# Mutating a minibinder against a bacterial dehydratase

The target is 3-hydroxyacyl-[acyl-carrier-protein] dehydratase from Silvanigrellales.

Target sequence: MGSIFDKIIMNAEEIKKCLPHRDPLLLIDVVHDLKLGESIIASKLLTKDDPVFRGHFPDNPVYPGVYYIEGIAQAGAILAFLTRNDKGITEEKLGFLSSVDEARFRRPGSPNDKIRYEVAIEKMRGPFVWMKGKAYINDEIAAECKLSIAIAPKKGLNK

Starting binder sequence: MSELQQEFIEENESYLYEFYEENREDFKAGDAEAYEELEEFVADLRDFLRSLGLSLDIDVYFVGGELEVEIRP

Predicted structure:
């Protein structure tokens, strides 16, 4: 099978070494392709047991539009961290969503849908990475946006 | 000043000096776009530091055509 989903570059354990996010807010299951400095392809399988469906909405499960944006941001953070040579790094760095622009939500996600995230770097400057991202279900765009993340040391969080 | 604040200061100064060095020719040529991009970068850094709860002032200026960066509480 020549599906992009068959290629596995990073599994869940490898993703957790890269991202600090954990259940229920780790929204990337698998990385399928990774071109440092350029792009990433990742995915998430929406299951009926996903905690988000308990609240959104009882008796009518639909993936929240903003969760696509967070998924795009998490895929982008993996790309950004690895591009900056921050290997084995989740303990020292955090990525903060700094801006979201031009967000469009085109179709809902349901249990058993598999989301394909595609994120590309447009520019990097200092702690900032600007990216363009899309989320697909069955090869049709479900959401897209431009966003930026800012990378900071974990111990920089102030009281 | 805490070690944490000092680390943020040094890191962000480094970002600004790196930006200057990467665009040195444009700055020396008086390229207005390079100066505008620097101002935008500084503004972005101020917003970022503020979002982290840090009250740090960023001042940038030129002495003899070279970038000077001061970041302090």
């Amino acid at each position: 099978m020549g599906s992009i989903f068959d290629k596995i570059i990073m599994n869940a354990e490898e993703i957790k070494k890269c991202l600090p996010h954990r259940d229920p807010l780790l929204l990337i299951d698998v990385v399928h392709d990774l071109k440092l400095g350029e792009s990433i392809i990742a995915s998430k399988l929406l299951t009926k047991d996903d905690p988000v469906f308990r609240g959104h909405f009882p008796d009518n499960p639909v993936y929240p539009g903003v969760y696509y944006i967070e998924g795009i941001a998490q895929a982008g953070a993996i790309l950004a961290f690895l591009t900056r040579n921050d290997k084995g790094i989740t303990e020292e760095k955090l990525g903060f969503l700094s801006s979201v622009d031009e967000a469009r939500f085109r179709r809902p996600g349901s249990p058993n849908d598999k989301i394909r995230y595609e994120v590309a770097i447009e520019k990097m400057r200092g702690p900032f990475v600007w990216m363009k991202g899309k989320a697909y279900i069955n090869d049709e765009i479900a959401a897209e946006c431009k966003l930026s993340i800012a990378i900071a040391p974990k111990k920089g969080l102030n009281k | 000043m805490s070690e944490l604040q000092q680390e943020f200061i040094e890191e962000n100064e480094s970002y600004l000096y790196e930006f200057y060095e990467e665009n040195r020719e444009d700055f020396k040529a008086g390229d207005a776009e390079a100066y505008e991009e620097l101002e935008e970068f500084v503004a972005d850094l101020r917003d970022f530091l503020r979002s982290l709860g840090l009250s740090l002032d960023i001042d940038v200026y030129f002495v003899g055509g070279e970038l000077e960066v001061e970041i302090r509480p």

All structures and outcomes here are computed rather than measured, and real binding may differ.

## 1. F to L at position 41

With F to L at position 41, the binder's predicted grip on the target loosens. In the parent, here the starting design, F41 projects from helix 2 and rests against the target's R125, G126 and F128. With leucine, the binder can no longer be placed reliably on the target. Leucine is hydrophobic too, but it is smaller and has no flat face, which suggests that this surface needs the shape of the ring. F41 stays.

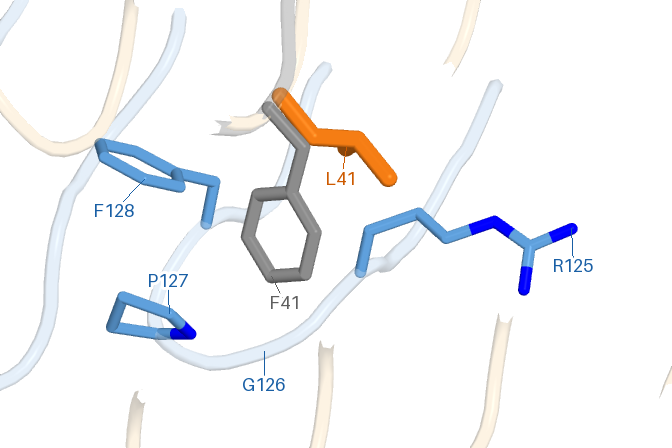
F to L at binder position 41, with the old side chain in gray, the new one in orange and target residues R125, G126, P127 and F128 in blue. Here and below, any dashes link polar atoms that lie close in one sampled model; only those that persist from model to model count as bonds in the text.

## 2. E to D at position 11

E to D at position 11, compared with the parent, is predicted to preserve affinity for the target. E11, in the binder's helix 1, only grazes the target's K93 and P153, and aspartate still grazes P153. Shortening the side chain while keeping its charge apparently costs little where contact is so light. The parent is unchanged.

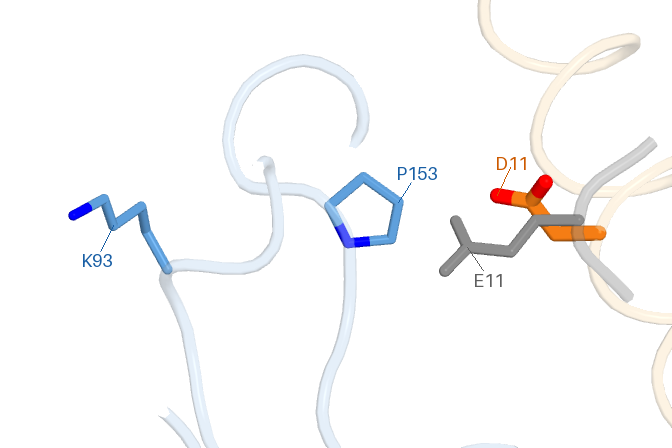
E to D at binder position 11, beside target residues K93 and P153.

## 3. S to F at position 51

Here is the takeaway for S to F at position 51: predicted binding improves. The small serine in helix 2 makes no lasting contact with the target, whereas phenylalanine reaches the target's F96. The binder's F48 also gains contact with target I151. The likely benefit is that two aromatic rings now shield each other from water, extending the hydrophobic interface. This variant becomes the parent.

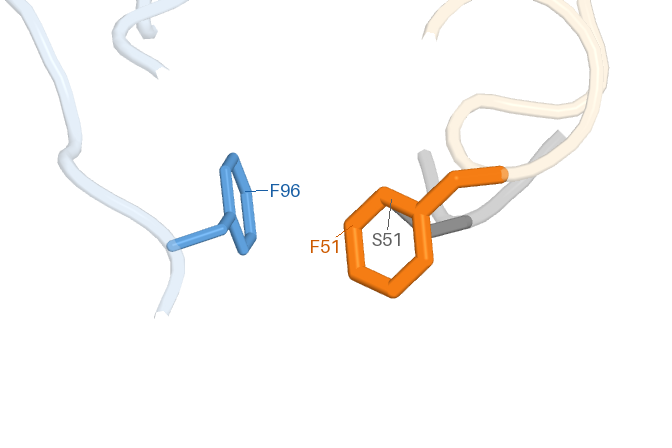
S to F at binder position 51, beside target residue F96.

## 4. F to R at position 51

The variant with F to R at position 51 probably binds the target worse. Arginine gives up the contact with target F96 and forms hydrogen bonds to target S98 and the backbone of target L97. Elsewhere, binder F8 gains contact with target P153, but binder L4 and F48 lose target L157 and I151, respectively. Hydrogen bonds at a surface compete with water, so they may not repay the lost nonpolar packing. The parent keeps F51.

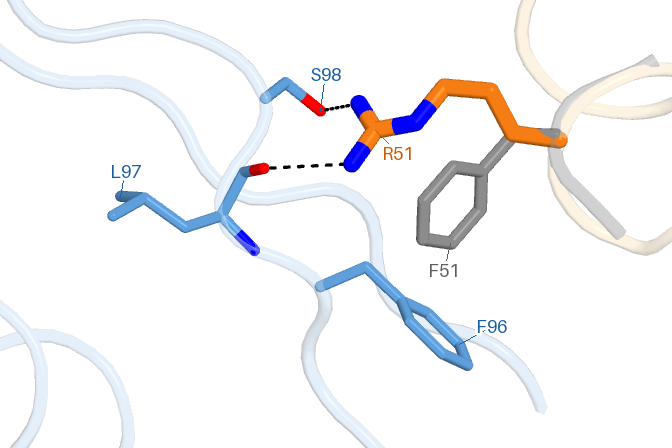
F to R at binder position 51, with target residues F96, L97 and S98.

## 5. E to I at position 7

According to the prediction, E to I at position 7 likely enhances binding. The glutamate in helix 1 lies against target P153, which isoleucine only brushes. The gains appear elsewhere: binder F8 now meets target P153 and L157, and binder L52 picks up target L157 as binder L4 lets go of it. The benefit therefore seems indirect, with the nonpolar replacement perhaps letting neighboring hydrophobic residues settle more snugly. The new parent carries I7 and F51.

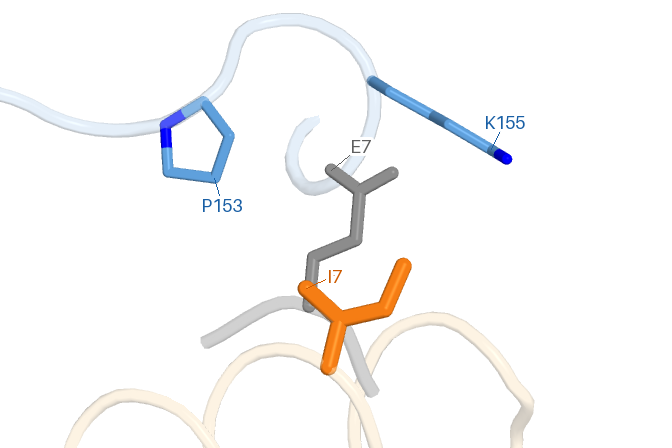
E to I at binder position 7, near target residues P153 and K155.

## 6. E to Q at position 22

Carrying E to Q at position 22, the binder is probably no different in affinity from the parent. The mutation removes a negative charge from helix 1 with little change in size. Neither side chain has a persistent partner on the target, which presumably explains the indifference. The mutation is not carried forward.

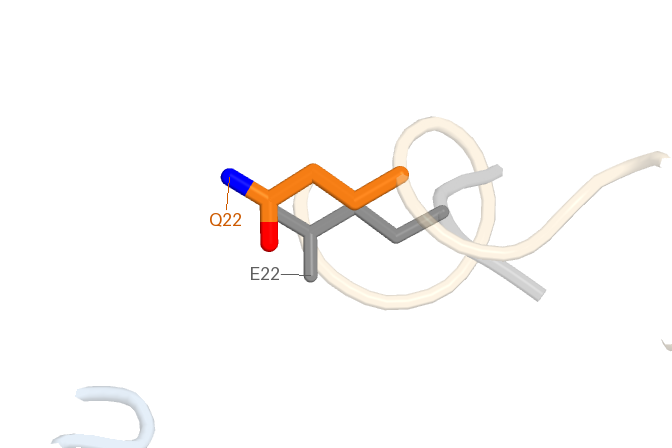
E to Q at binder position 22, with no target residue close enough to be drawn.

## 7. F to V at position 48

With F to V at position 48, the modelled grip on the target loosens sharply. From helix 2, F48 touches the target's F96, P127, F128, A150, I151 and A152, bridging neighboring strands and a loop. The valine variant yields no trustworthy bound structure. A short, branched side chain probably cannot span this hydrophobic patch, and valine is also less at home in a helix. F48 is retained.

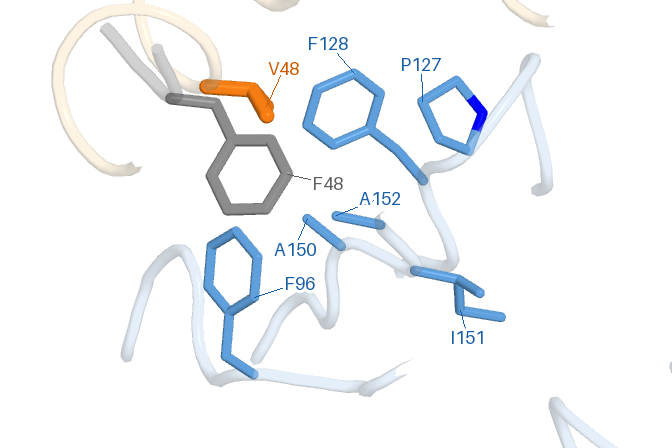
F to V at binder position 48, among target residues F96, P127, F128, A150, I151 and A152.

## 8. Y to W at position 15

Y to W at position 15, compared with the parent, is predicted to reduce affinity for the target. Y15 in helix 1 does two jobs: it covers the target's loop residues G126 and P127, and it forms a hydrogen bond with target R84. Tryptophan keeps the loop contacts but loses the bond. Its side chain has no oxygen to accept a hydrogen bond from arginine, a plausible reason for the decline. The parent keeps Y15.

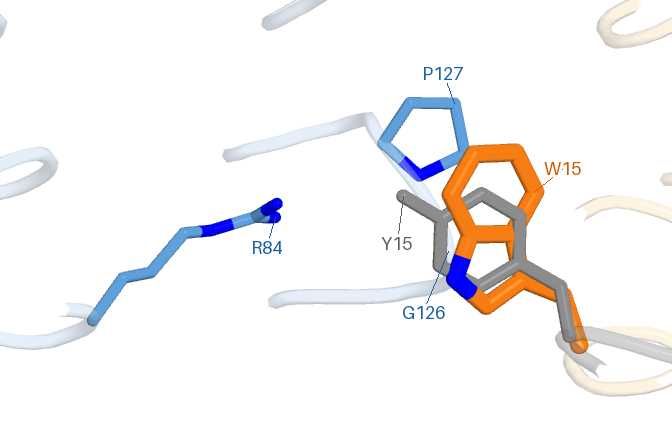
Y to W at binder position 15, with target residues R84, G126 and P127.

## 9. E to D at position 37

The takeaway for E to D at position 37 is that predicted binding holds steady. E37 in helix 2 forms a salt bridge with target R125, while the shorter aspartate hardly reaches that residue. The bridge thus appears to contribute little, as is common for ion pairs exposed to water. With nothing gained, E37 stays.

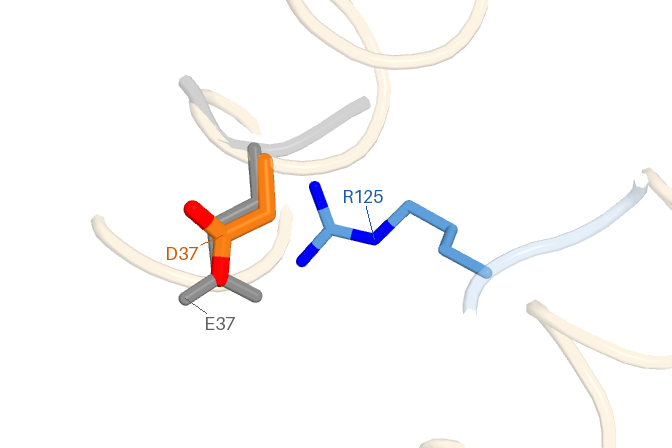
E to D at binder position 37, beside target residue R125.

## 10. F to W at position 19

The variant with F to W at position 19 is expected to bind the target worse. Either ring, projecting from helix 1, leans on target R125, and the differences lie farther away. Binder E3 gains a salt bridge with target K155, and binder L4 regains target L157. However, binder F8 loses target P153 and L157, and binder L52 also loses L157. The larger ring may shift the helix enough to disturb packing at its other end. F19 is retained.

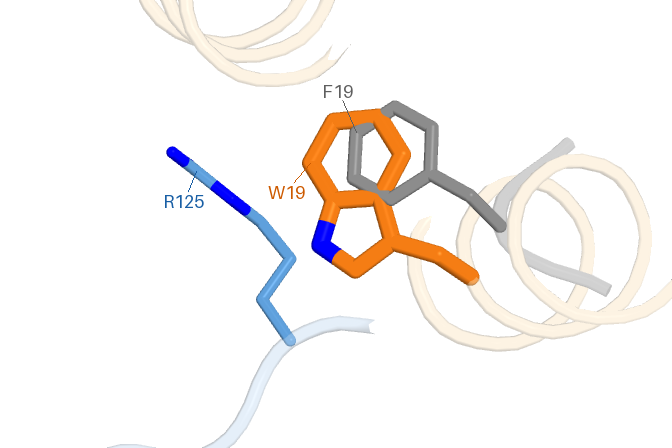
F to W at binder position 19, beside target residue R125.

## 11. F to I at position 41

By the prediction, F to I at position 41 likely diminishes binding severely. The parent's ring lies across target R125, G126 and F128, but the isoleucine variant has no dependable placement from which to read contacts. Together with the leucine result, this suggests that hydrophobicity alone is insufficient here. Isoleucine's branch next to the backbone may make the fit poorer still. The parent is unchanged.

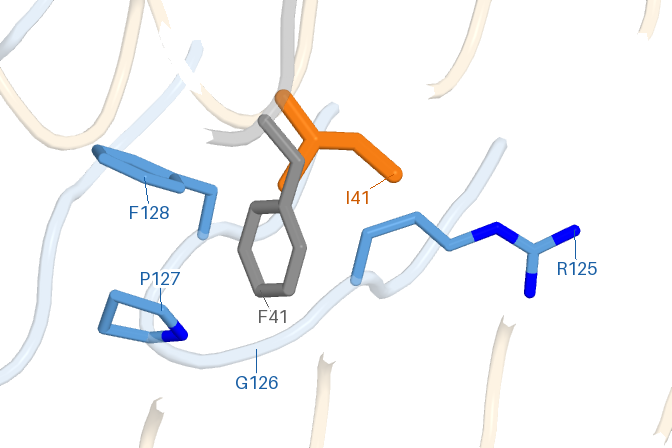
F to I at binder position 41, with target residues R125, G126, P127 and F128.

## 12. F to E at position 41

Carrying F to E at position 41, the design is predicted to be a far weaker binder than the parent. Glutamate could in principle pair with target R125, yet no convincing complex emerges. The mutation removes the ring that also covers target G126 and F128, and burying a charge in its place would probably be costly. A nearby arginine does not by itself make a site suitable for an acid. F41 again stays.

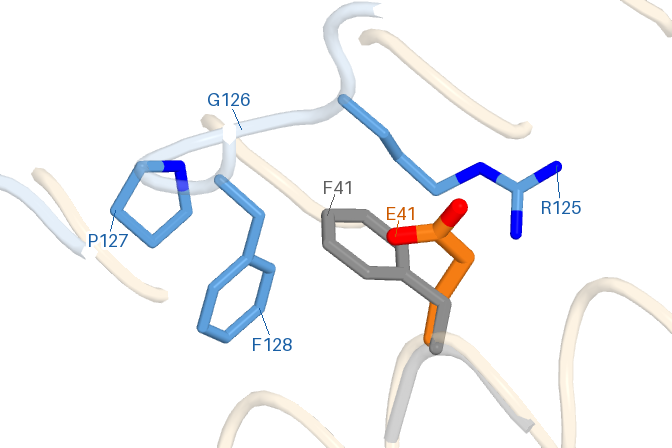
F to E at binder position 41, with the variant laid onto the parent's pose beside target residues R125, G126, P127 and F128.

## 13. E to R at position 11

With E to R at position 11, the computed grip on the target loosens. In the current parent, E11 rests against target P153. Arginine keeps that contact and adds a salt bridge to target E91, but binder Y15 loses its hydrogen bond to target R84. The long, positive side chain may disturb R84, trading a useful interaction for a less valuable one. The same bond disappears with tryptophan at position 15, which supports this reading. The parent keeps E11.

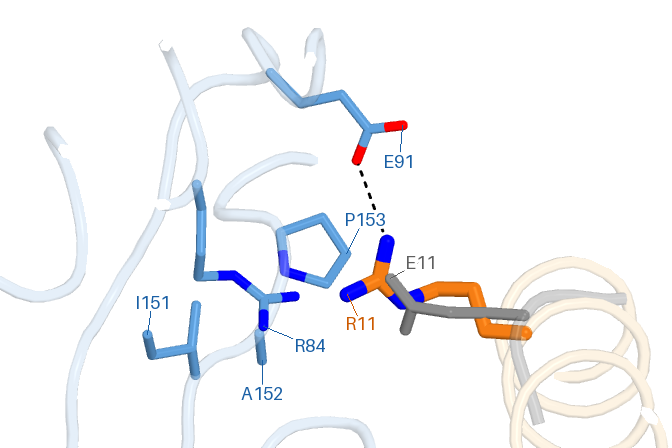
E to R at binder position 11, with target residues R84, E91, I151, A152 and P153.

## 14. L to W at position 45

L to W at position 45, compared with the parent, is predicted to reduce affinity greatly. L45 sits between F41 and F48 on one face of the binder's helix 2, fitting against target P127 and F128. With tryptophan, the bound arrangement becomes too uncertain to describe. The simplest inference is that leucine already fills the available space and a bulky double ring holds the surfaces apart. L45 is retained.

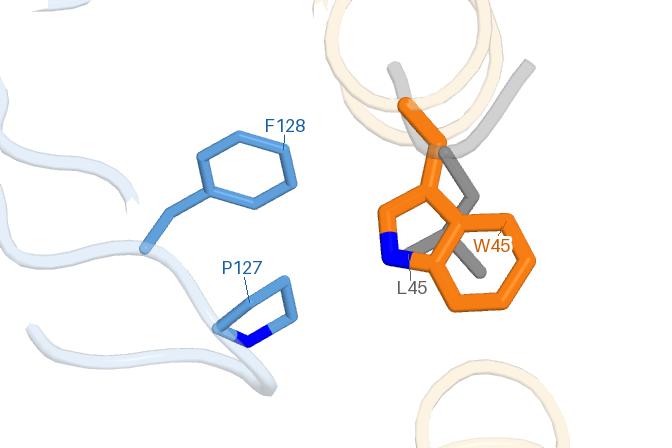
L to W at binder position 45, beside target residues P127 and F128.

## 15. L to A at position 52

For L to A at position 52, the takeaway is that predicted binding deteriorates badly. L52 in helix 2 contacts both F96 on a target strand and L157 on a target helix. The alanine variant finds no well-defined position on the target. Since alanine suits helices well, the likelier cause is lost packing: a methyl group is too short to link those surfaces. L52 stays.

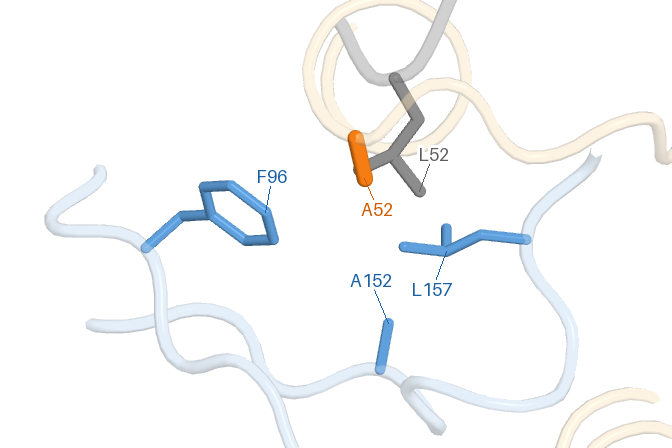
L to A at binder position 52, with target residues F96, A152 and L157.

## 16. F to M at position 51

The variant with F to M at position 51 probably binds the target less well. Methionine still touches target F96, but binder F48 loses its own contact with that residue, and binder F8 loses target L157. A flexible nonpolar chain seems to support the surrounding cluster less effectively than a rigid ring. The parent keeps F51.

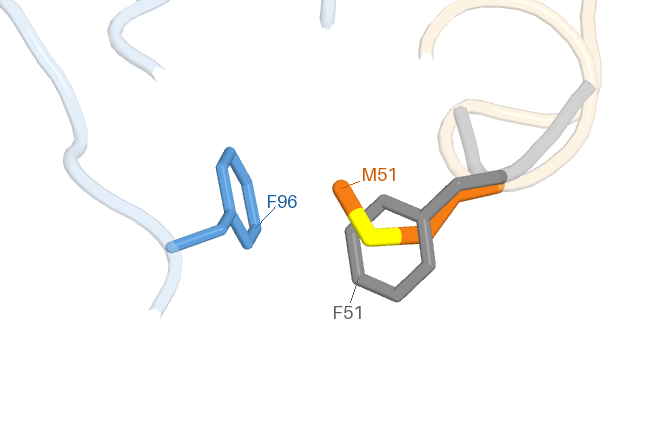
F to M at binder position 51, beside target residue F96.

## 17. L to S at position 4

According to the prediction, L to S at position 4 likely enhances binding by a wide margin. Near the start of helix 1, leucine lies against target G156 and K159. Serine instead forms a hydrogen bond to the backbone of G156, and binder I7 comes into contact with the same glycine. Because glycine has no side chain, its backbone is accessible, and a small polar residue may both bond to it and allow a closer approach. This variant becomes the parent.

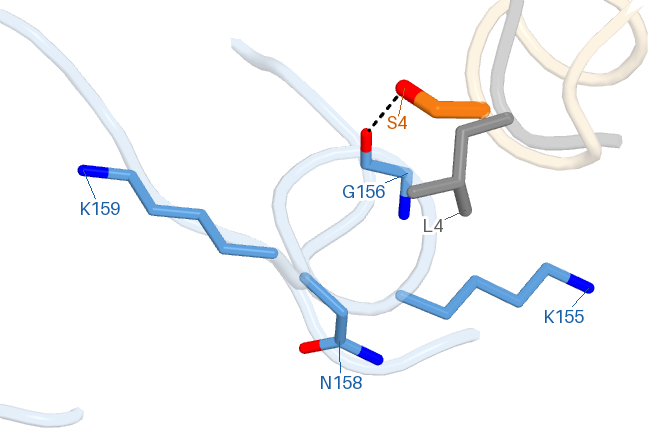
L to S at binder position 4, with target residues K155, G156, N158 and K159.

## 18. Y to E at position 15

Carrying Y to E at position 15, the design is expected to be a much weaker binder than the parent. Glutamate still touches target G126 but loses P127 and the hydrogen bond to R84. Although binder L52 gains target A152, binder S4, I7 and F8 all lose their interactions with target G156. The tyrosine ring thus appears to help seat helix 1 as a whole, a role that a negative charge does not fill. Y15 is retained.

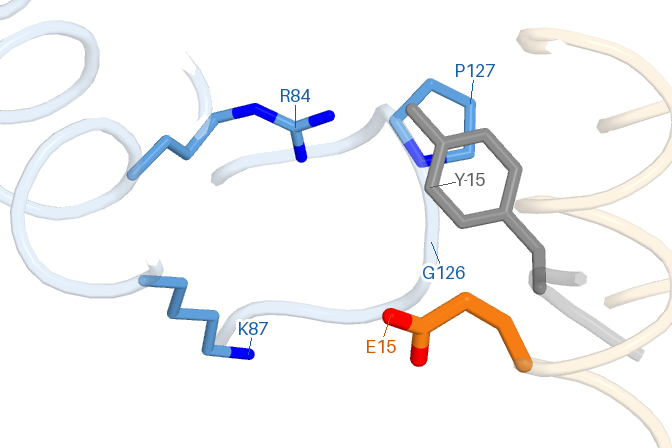
Y to E at binder position 15, with target residues R84, K87, G126 and P127.

## The resulting design and what the target wants

The best design is variant 17, which combines S to F at position 51, E to I at position 7 and L to S at position 4. It is predicted to bind far better than the starting design, and its interface is modelled with confidence.

Final binder sequence: MSESQQIFIEENESYLYEFYEENREDFKAGDAEAYEELEEFVADLRDFLRFLGLSLDIDVYFVGGELEVEIRP

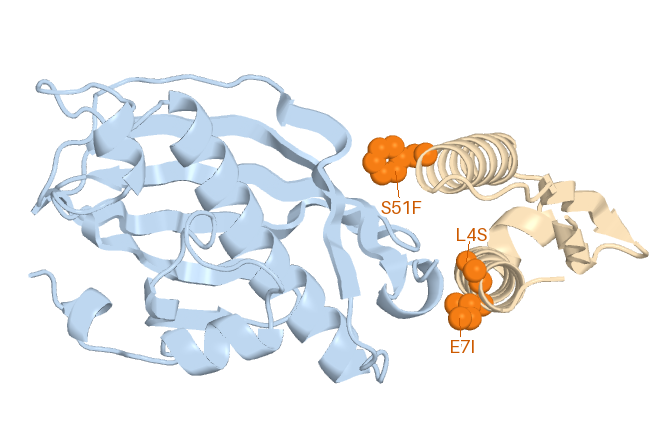
The whole final complex, with the target in pale blue, the binder in pale orange and the side chains that differ from the start as orange spheres.

The predictions favor a closely fitted hydrophobic stripe along the binder's helix 2. Phenylalanine is preferred at position 41 against target R125, G126 and F128, at position 48 across the patch around target F128 and A150, and at position 51 against target F96. Leucine suits positions 45 and 52. The changes to avoid are nonaromatic replacements for those rings, much more bulk at 45 and truncation at 52.

On helix 1, the predictions favor tyrosine at position 15, which both covers the target's G126 and P127 and bonds to its R84, and phenylalanine at 19 against target R125. Tryptophan is a poorer choice at both. Near target G156, they favor a small hydrogen-bonding serine at binder position 4 and a nonpolar isoleucine at 7, beside the packing supplied by binder F8.

Charge pairing appears secondary. Conservative mutations at binder positions 11, 22 and 37 leave predicted affinity about the same, while arginine at 11 or 51 lowers it despite making new polar contacts. The predictions favor keeping the hydrophobic fit and the hydrogen bonds of binder S4 and Y15 over adding a salt bridge at their expense.